# Designing a nanobody against CutA

The target is the divalent-cation tolerance protein CutA from Roseobacteraceae. The site is a mostly helical surface, where alanine and leucine side chains lie among polar ones, together with a loop that follows one of the helices.

Target sequence: MTQPPPMGAVGAAKTRGVSARHNLPVDLNTGVTDHPVMHIIDIWVNCPSIDTADAITDALLDQQLIACANRYAPIQSAYVWDGGIQREQEHPLLLKTRADLAQQVEDAVRALHPYDVPPIIRIEATANADYLAWVHAVTRSM

Starting binder, a nanobody of 113 residues: DVQLQASGGGSVQAGGSLRLSCVASQNIDDLLGMGWYRQVPGSQRERVALIWSTYIDYAGSVEGRFTISRDNAKNSIYLQMNNLKPEDSAVYYCRAKGYGSYWGQGTQVTVSS

Here is the predicted structure of the unmutated complex.
Amino acid sequence: MTQPPPMGAVGAAKTRGVSARHNLPVDLNTGVTDHPVMHIIDIWVNCPSIDTADAITDALLDQQLIACANRYAPIQSAYVWDGGIQREQEHPLLLKTRADLAQQVEDAVRALHPYDVPPIIRIEATANADYLAWVHAVTRSM
Amino acid sequence: DVQLQASGGGSVQAGGSLRLSCVASQNIDDLLGMGWYRQVPGSQRERVALIWSTYIDYAGSVEGRFTISRDNAKNSIYLQMNNLKPEDSAVYYCRAKGYGSYWGQGTQVTVSS
Repeated sequence: MTQPPPMGAVGAAKTRGVSARHNLPVDLNTGVTDHPVMHIIDIWVNCPSIDTADAITDALLDQQLIACANRYAPIQSAYVWDGGIQREQEHPLLLKTRADLAQQVEDAVRALHPYDVPPIIRIEATANADYLAWVHAVTRSM
Repeated sequence: DVQLQASGGGSVQAGGSLRLSCVASQNIDDLLGMGWYRQVPGSQRERVALIWSTYIDYAGSVEGRFTISRDNAKNSIYLQMNNLKPEDSAVYYCRAKGYGSYWGQGTQVTVSS
């Protein structure tokens, strides 16, 4: 039985402020980005309750769509809705998977999440090679 | 735009059973998930049951008594409600998720002591 790695990988290999002019390929149709990408992807979801976060976690692990989930302590969210600033408690959930599973994870979260428009944010990341290998080994084949 | 038509509500004594039906106006294979919610006057709607692919989830208060099912050929979901209790009395709504979120009209369930 494989034990999941420590959750310290959450902060690994973040790319912020990378400009499309400098580092990303520009492709209007296809091109260099149509190769399979085996990077880890972090998918952040704010949930209205622990029960929602746990249901998403259990369903996605059971279906091997994610390698692990981190449920964070509650946060105070502020946002604009219906012409005003709203404030409410939310429960952040971090889902770690392969980039090629990201759309299937999004579809699953949409099905399970009670919001009409759930916040589902993808962040591409690189990580140590043995962690990436483990993520691949515990998630389903395409 | 998905239209949902819920039916099957009614009055029953505690311990009885009811079966709710919800028919969708389009192929439910194209939807991401469907479920049942209920609302008691003065409260927010609460999710009772959810079905998505092979995944099923129930509220703790109904687990073991209620069963959600799907019939793709009839574009329908169902809620079999057994061993009903007075606290199950509510308006029940079906909901579908896809590119949007869609609600059916409610059907009243009343469970008397």

Every structure here is predicted, and every verdict on binding is computed from those structures, not measured. Numbering is sequential along each chain and follows no antibody scheme.

At the start, the binder's CDR2 residues Leu50, Trp52 and Tyr55 gather around target Leu112, whose backbone accepts a hydrogen bond from Arg47 of the binder's framework. CDR1 rests Leu32 on the same helix, while CDR3 reaches the helix end and the loop with Arg95, Lys97 and Ser101. Each round mutates the parent sequence, meaning the best design so far, and is compared with it.

## CDR2 and the helical surface

Round 1. Our model suggests that T54H does not appreciably affect recognition of the target. Binder Thr54 only grazes target Gln63, and the histidine finds no lasting contact, so the position appears peripheral. The parent sequence keeps its threonine.

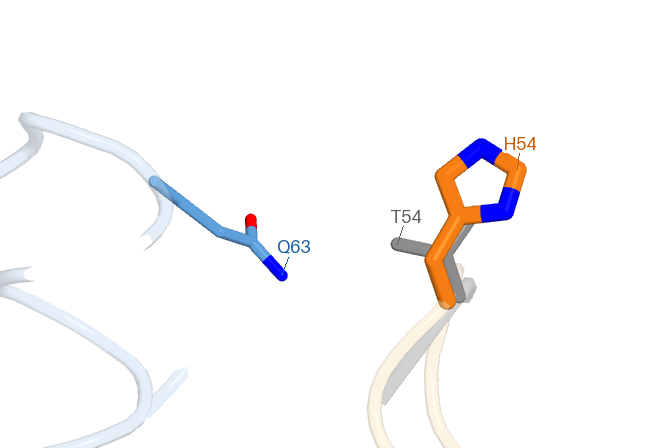
T54H near target Gln63, with the old side chain in gray, the new one in orange and the target in blue. In every panel, a dashed line is a polar contact in that particular model; only those that persist from model to model count as bonds in the text.

Round 2. Binding-wise, the L50S variant is predicted to be impaired. Binder Leu50 lies against target Leu112, and with serine there the complex can no longer be modelled confidently. A small polar side chain probably leaves this hydrophobic spot poorly covered.

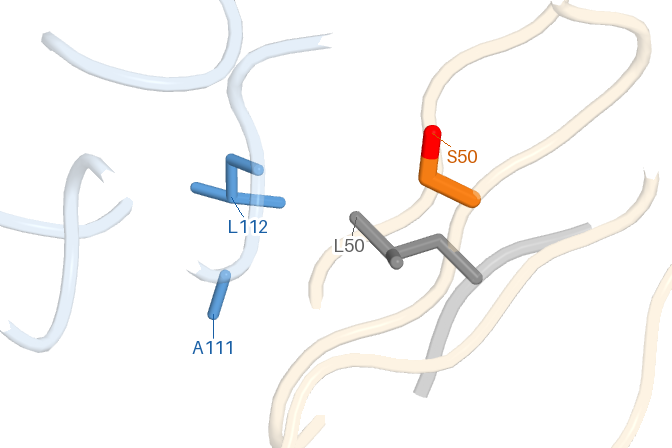
L50S beside target Ala111 and Leu112.

## The three CDRs around the helix end

Round 3. The variant assessed here carries W52S and K97L, and its predicted binding is weaker than that of the parent sequence. Binder Trp52 spans target Gln63, Ala108, Ala111 and Leu112, while binder Lys97 hydrogen-bonds to the backbone of target Arg110, His113 and Tyr115. The variant has no reliable placement. Carbonyls left unpaired at a helix end suit lysine's ammonium group, which leucine lacks, and serine cannot replace a broad indole ring. Either loss could be responsible.

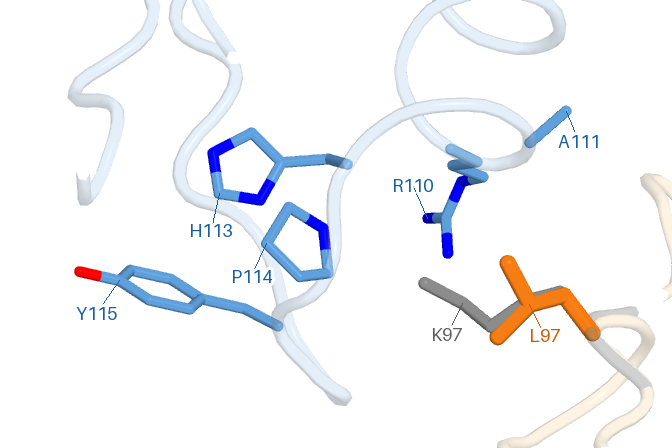
K97L, overlaid on the parent's pose, with target Arg110, Ala111 and His113 to Tyr115.

Round 4. Once G33E and Y55L are introduced, binding is expected to decrease relative to the parent sequence. Gly33 in CDR1 just brushes target Ala111, and binder Tyr55 rests on target Ala59 and Leu112. How the variant would sit is uncertain. Glutamate may crowd the helix and leucine may cover less surface than a ring, but this round cannot separate the two.

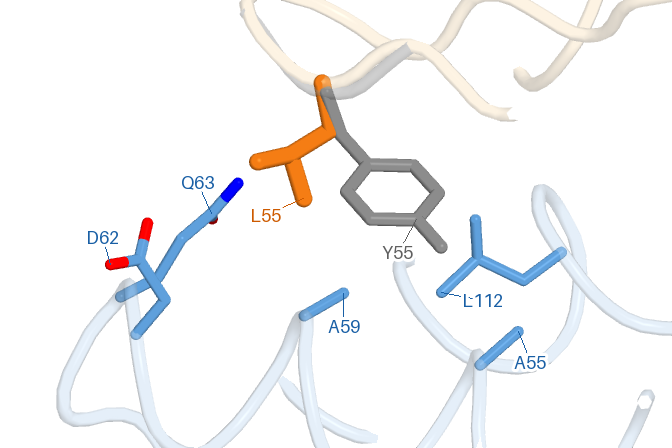
Y55L, overlaid on the parent's pose, with target residues including Ala59 and Leu112.

Round 5. If K97W and S101R are introduced into the binder, binding is predicted to weaken. Binder Lys97 donates hydrogen bonds to the target backbone, and binder Ser101 hydrogen-bonds to target Asp116. With both replaced, no convincing complex emerges. Tryptophan removes the positive charge at the helix end, and both new side chains may be too bulky.

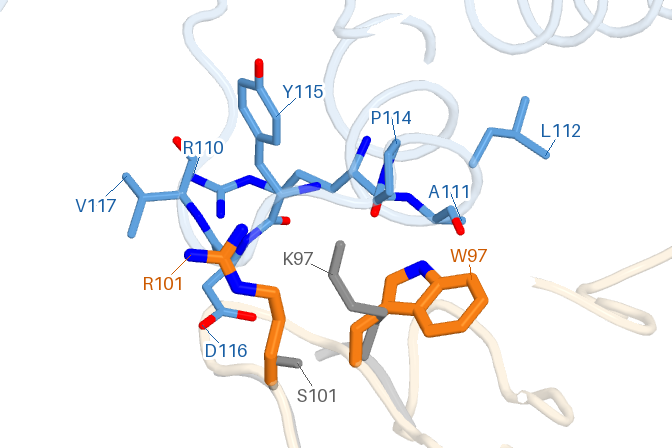
K97W and S101R, overlaid on the parent's pose, near target Arg110, Tyr115 and Asp116.

Round 6. As far as predicted binding goes, Y55L alone is detrimental. The binder gives up the ring that lay on target Ala59 and Leu112, and its placement becomes doubtful. This mutation from round 4 is therefore unfavorable by itself. Since leucine is also hydrophobic, the ring's reach or flat shape probably matters.

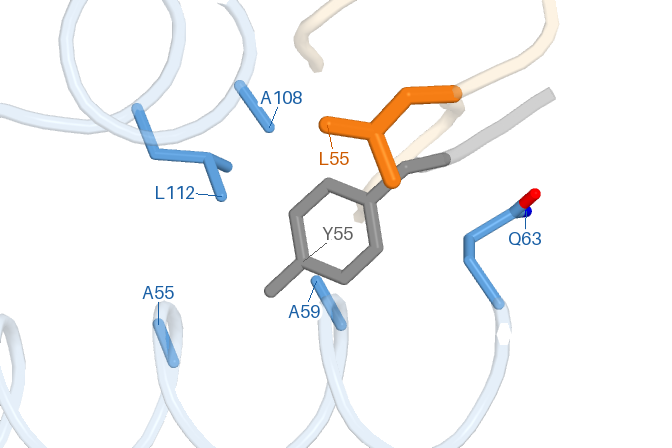
Y55L among target Ala55, Ala59, Gln63, Ala108 and Leu112.

Round 7. Our model suggests that G33I with R95S hinders recognition of the target. Binder Arg95 forms a salt bridge with target Asp116 and a hydrogen bond to the backbone of target Pro114. Serine has neither its charge nor its reach, and isoleucine adds branched bulk where binder Gly33 approaches target Ala111. The variant yields no trustworthy arrangement, and either mutation could explain that.

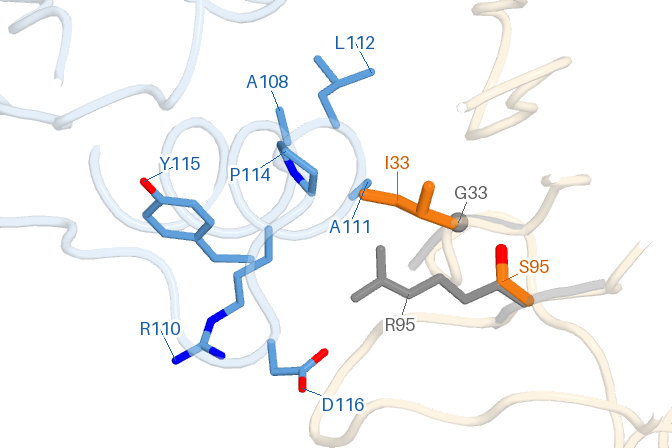
G33I and R95S, overlaid on the parent's pose, near target Ala111, Pro114 and Asp116.

Round 8. Binding-wise, the S101K variant is modelled as impaired. A lysine near target Asp116 might seem attractive, but binder Ser101 already touches that carboxylate and hydrogen-bonds to it, and the variant cannot be placed with confidence. Arginine also featured in a losing variant in round 5, so a short donor may fit here better than a long cation.

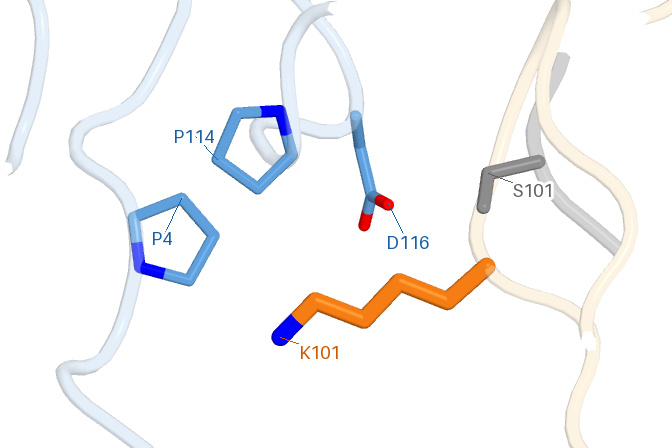
S101K with target Pro4, Pro114 and Asp116.

## CDR1 opposite target Ala111

Round 9. Here it is G33M that is assessed, and its computed binding is weaker than that of the parent sequence. Binder Gly33 hardly meets target Ala111, and methionine leaves the binding geometry unresolved. The gap may be too narrow for a long side chain. The starting design remains the parent sequence.

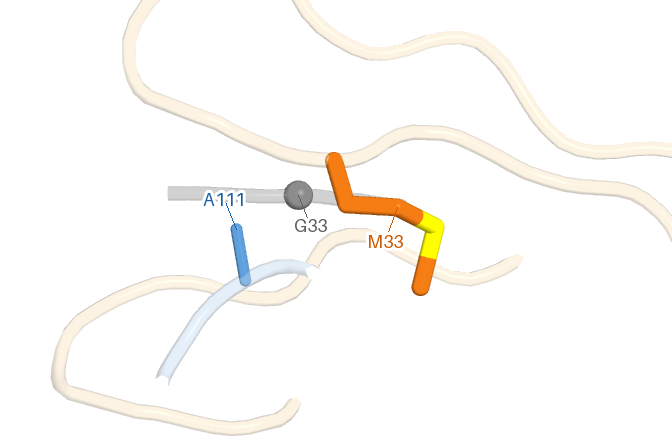
G33M opposite target Ala111.

Round 10. With G33S in place, binding is expected to increase greatly relative to the parent sequence. Where glycine made only glancing contact, binder Ser33 sits against target Ala111 and hydrogen-bonds to its backbone. Serine seems small enough to fit where glutamate, isoleucine and methionine may not, and it brings a hydroxyl.

The interface also adjusts elsewhere. Binder Trp52 gains contact with target Ala59, binder Tyr55 with target Asp58, and binder Tyr99 hydrogen-bonds to target Gln103, while binder Leu32 leaves target Asp107, Arg110 and Ala111. G33S is carried forward.

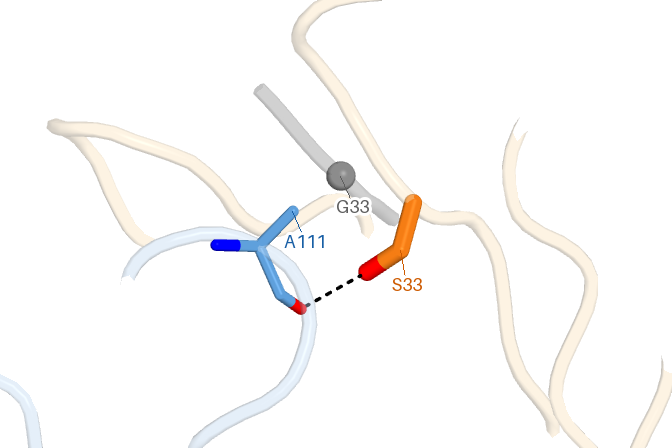
G33S opposite target Ala111.

## CDR2 and the helix around target Ala55

Round 11. If Y55F is introduced, binding is predicted to improve. In the current parent sequence, binder Tyr55 contacts target Ala55, Asp58, Ala59 and Leu112 and hydrogen-bonds to the backbone of that Ala55. Phenylalanine keeps the packing and loses the bond, so the contacts alone do not explain the gain. Perhaps the hydroxyl costs more to remove from water than its bond repays. Read alongside Y55L, this points to the ring as the useful part. Y55F joins the parent sequence.

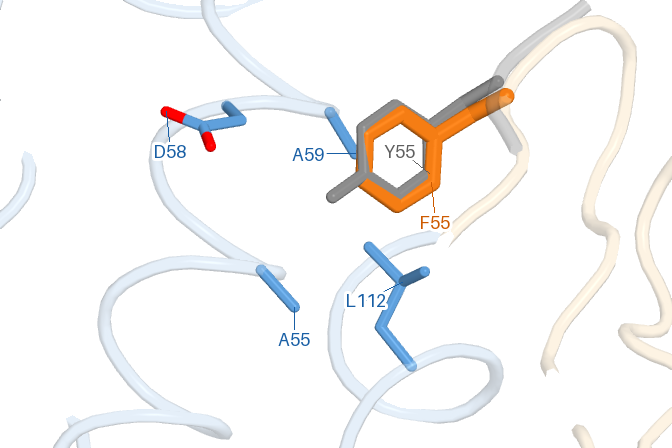
Y55F against target Ala55, Asp58, Ala59 and Leu112.

Round 12. As far as modelled binding goes, the pair D57H and Y58H is beneficial. Binder Asp57 only skims target Ala55, whereas His57 lies against target Ala55 and Asp51 and hydrogen-bonds to the latter. Binder position 58 goes from no stable contact to a faint one with target Asp51. Replacing an acid near another acid with a possible donor is a plausible explanation, though neither mutation is tested alone. Both are carried forward.

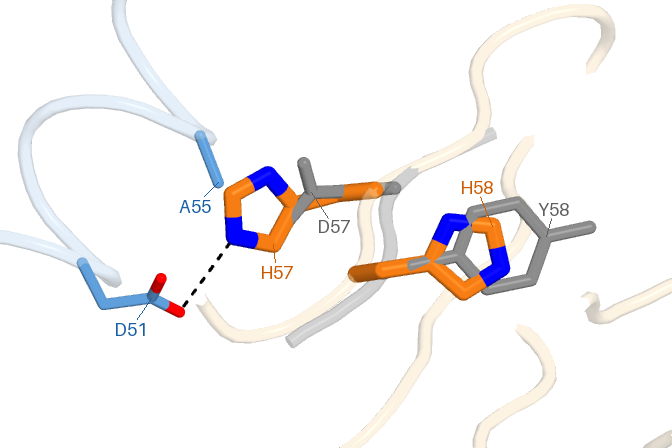
D57H and Y58H near target Asp51 and Ala55.

## The center of the interface

Round 13. Our model suggests that S33E with F55Y severely hinders recognition of the target. Binder Ser33 bonds to the backbone of target Ala111, binder Phe55 covers the patch around target Ala59, and the variant has no dependable fit. A charged glutamate cannot donate to a carbonyl as serine does, and tyrosine reverses the favorable change of round 11, so both may contribute.

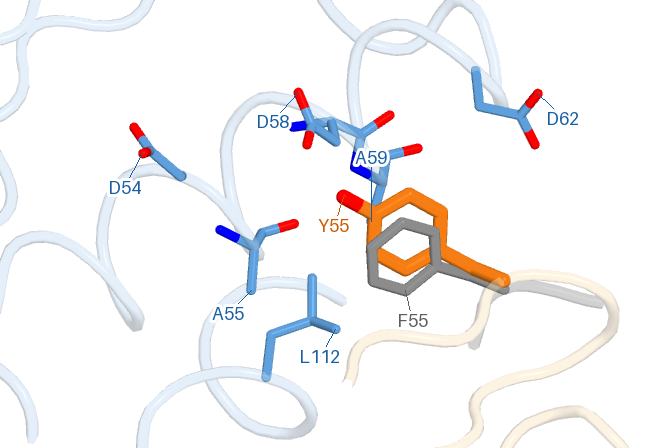
F55Y, overlaid on the parent's pose, near target Ala55, Asp58, Ala59 and Leu112.

Round 14. Binding-wise, the S33M variant is predicted to be badly impaired. Methionine still touches target Ala111 but lacks serine's hydrogen bond. Binder Leu31 also loses contact with target Asp107, binder Trp52 with target Ala111, and binder Phe55 with target Leu112. The larger side chain may wedge its neighbors away, consistent with round 9.

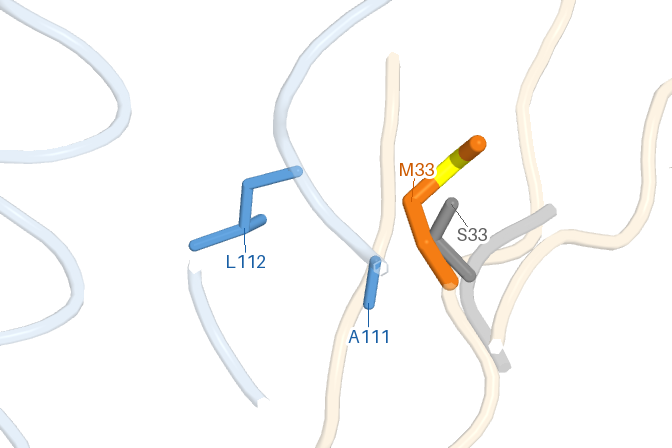
S33M beside target Ala111 and Leu112.

Round 15. The variant assessed next combines L50I and K97P, and its predicted binding is far weaker than that of the parent sequence. Binder Leu50 meets target Leu112, while binder Lys97 bonds to the backbone at the helix end and touches target Ala111. The variant's position on the target is unclear. Proline donates no hydrogen bonds and may distort CDR3, although isoleucine's different branching could also matter.

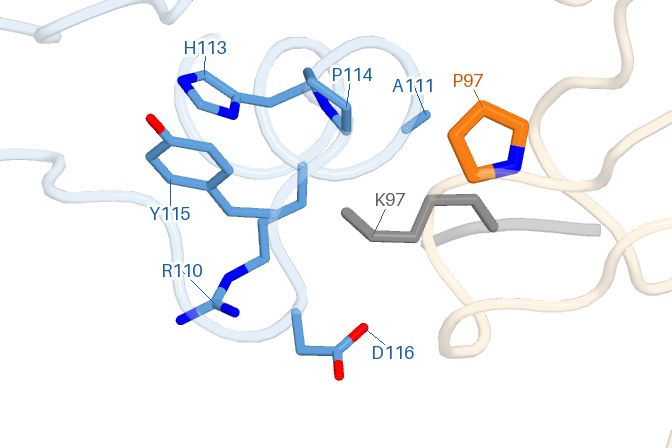
K97P with target Arg110, Ala111 and His113 to Asp116.

## The flank toward target Asp107

Round 16. Once L31F and W52Y are made, binding is expected to fall sharply relative to the parent sequence. Binder Leu31 leans on target Asp107, whereas Phe31 has no consistent partner. Binder Tyr52 retains target Ala108, Ala111 and Leu112 but misses Ala59 and Gln63, which the larger tryptophan reaches. Binder Leu32 regains target Ala111, yet binder Tyr99 loses its hold on target Gln103 and Asp107. The losses are widespread and cannot be assigned to one mutation.

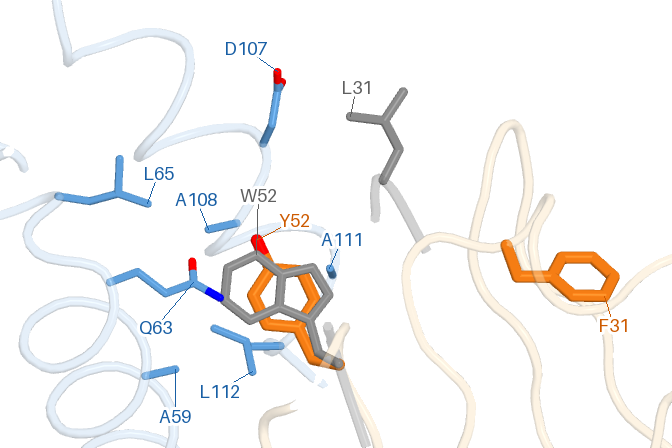
W52Y and L31F with target residues including Ala59, Gln63, Asp107 and Leu112.

Round 17. As far as predicted binding goes, G98L is strongly detrimental. Gly98 in CDR3 lightly touches target Arg110 and Ala111, and leucine makes no steady contact. Binder Leu31 comes away from target Asp107, and binder Tyr99 loses its hydrogen bonds to target Gln103 and Asp107. Glycine may permit a loop shape that positions these neighbors.

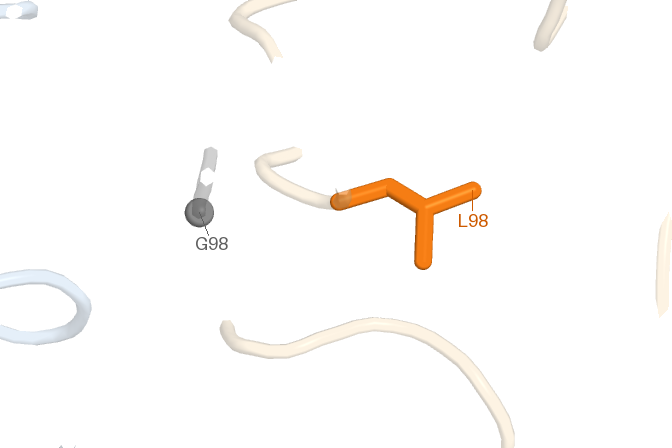
G98L, with the parent binder overlaid on the new pose and no target residue near enough to draw.

## What this target asks of a binder

The best design overall is that of round 12. It carries G33S, Y55F, D57H and Y58H, has a confidently modelled interface, and is predicted to bind far better than the start.

Final sequence: DVQLQASGGGSVQAGGSLRLSCVASQNIDDLLSMGWYRQVPGSQRERVALIWSTFIHHAGSVEGRFTISRDNAKNSIYLQMNNLKPEDSAVYYCRAKGYGSYWGQGTQVTVSS

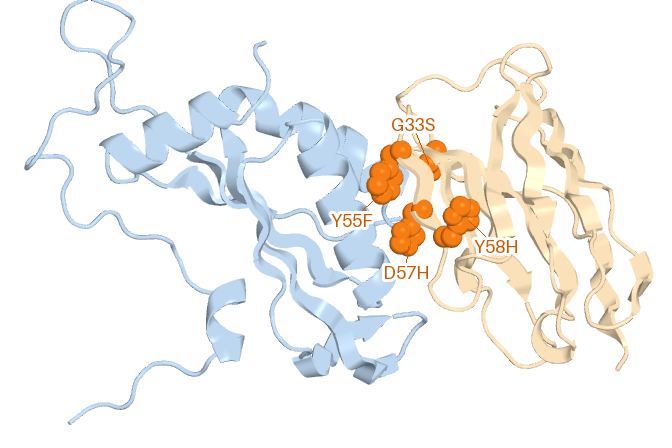
The final complex, with the target in pale blue, the binder in pale orange and the side chains that differ from the start as orange spheres.

The predictions favor a hydrophobic cluster around target Leu112, built from binder Leu50, a broad Trp52 and an aromatic ring at 55, preferably phenylalanine. They also favor donors aimed at the target backbone near the helix end: a small serine at binder position 33 and the long cations Arg47, Arg95 and Lys97. Support for Trp52, Arg95 and Lys97 comes from contacts and paired mutations, and for Arg47 from contacts alone.

At the edges, the favored design meets target acids with polar partners: binder Arg95 and a short Ser101 for Asp116, binder Tyr99 for Asp107, and binder His57, introduced with His58, for Asp51. The predictions argue against bulk at binder positions 33 and 98, serine at 50, leucine at 55 and a long cation at 101.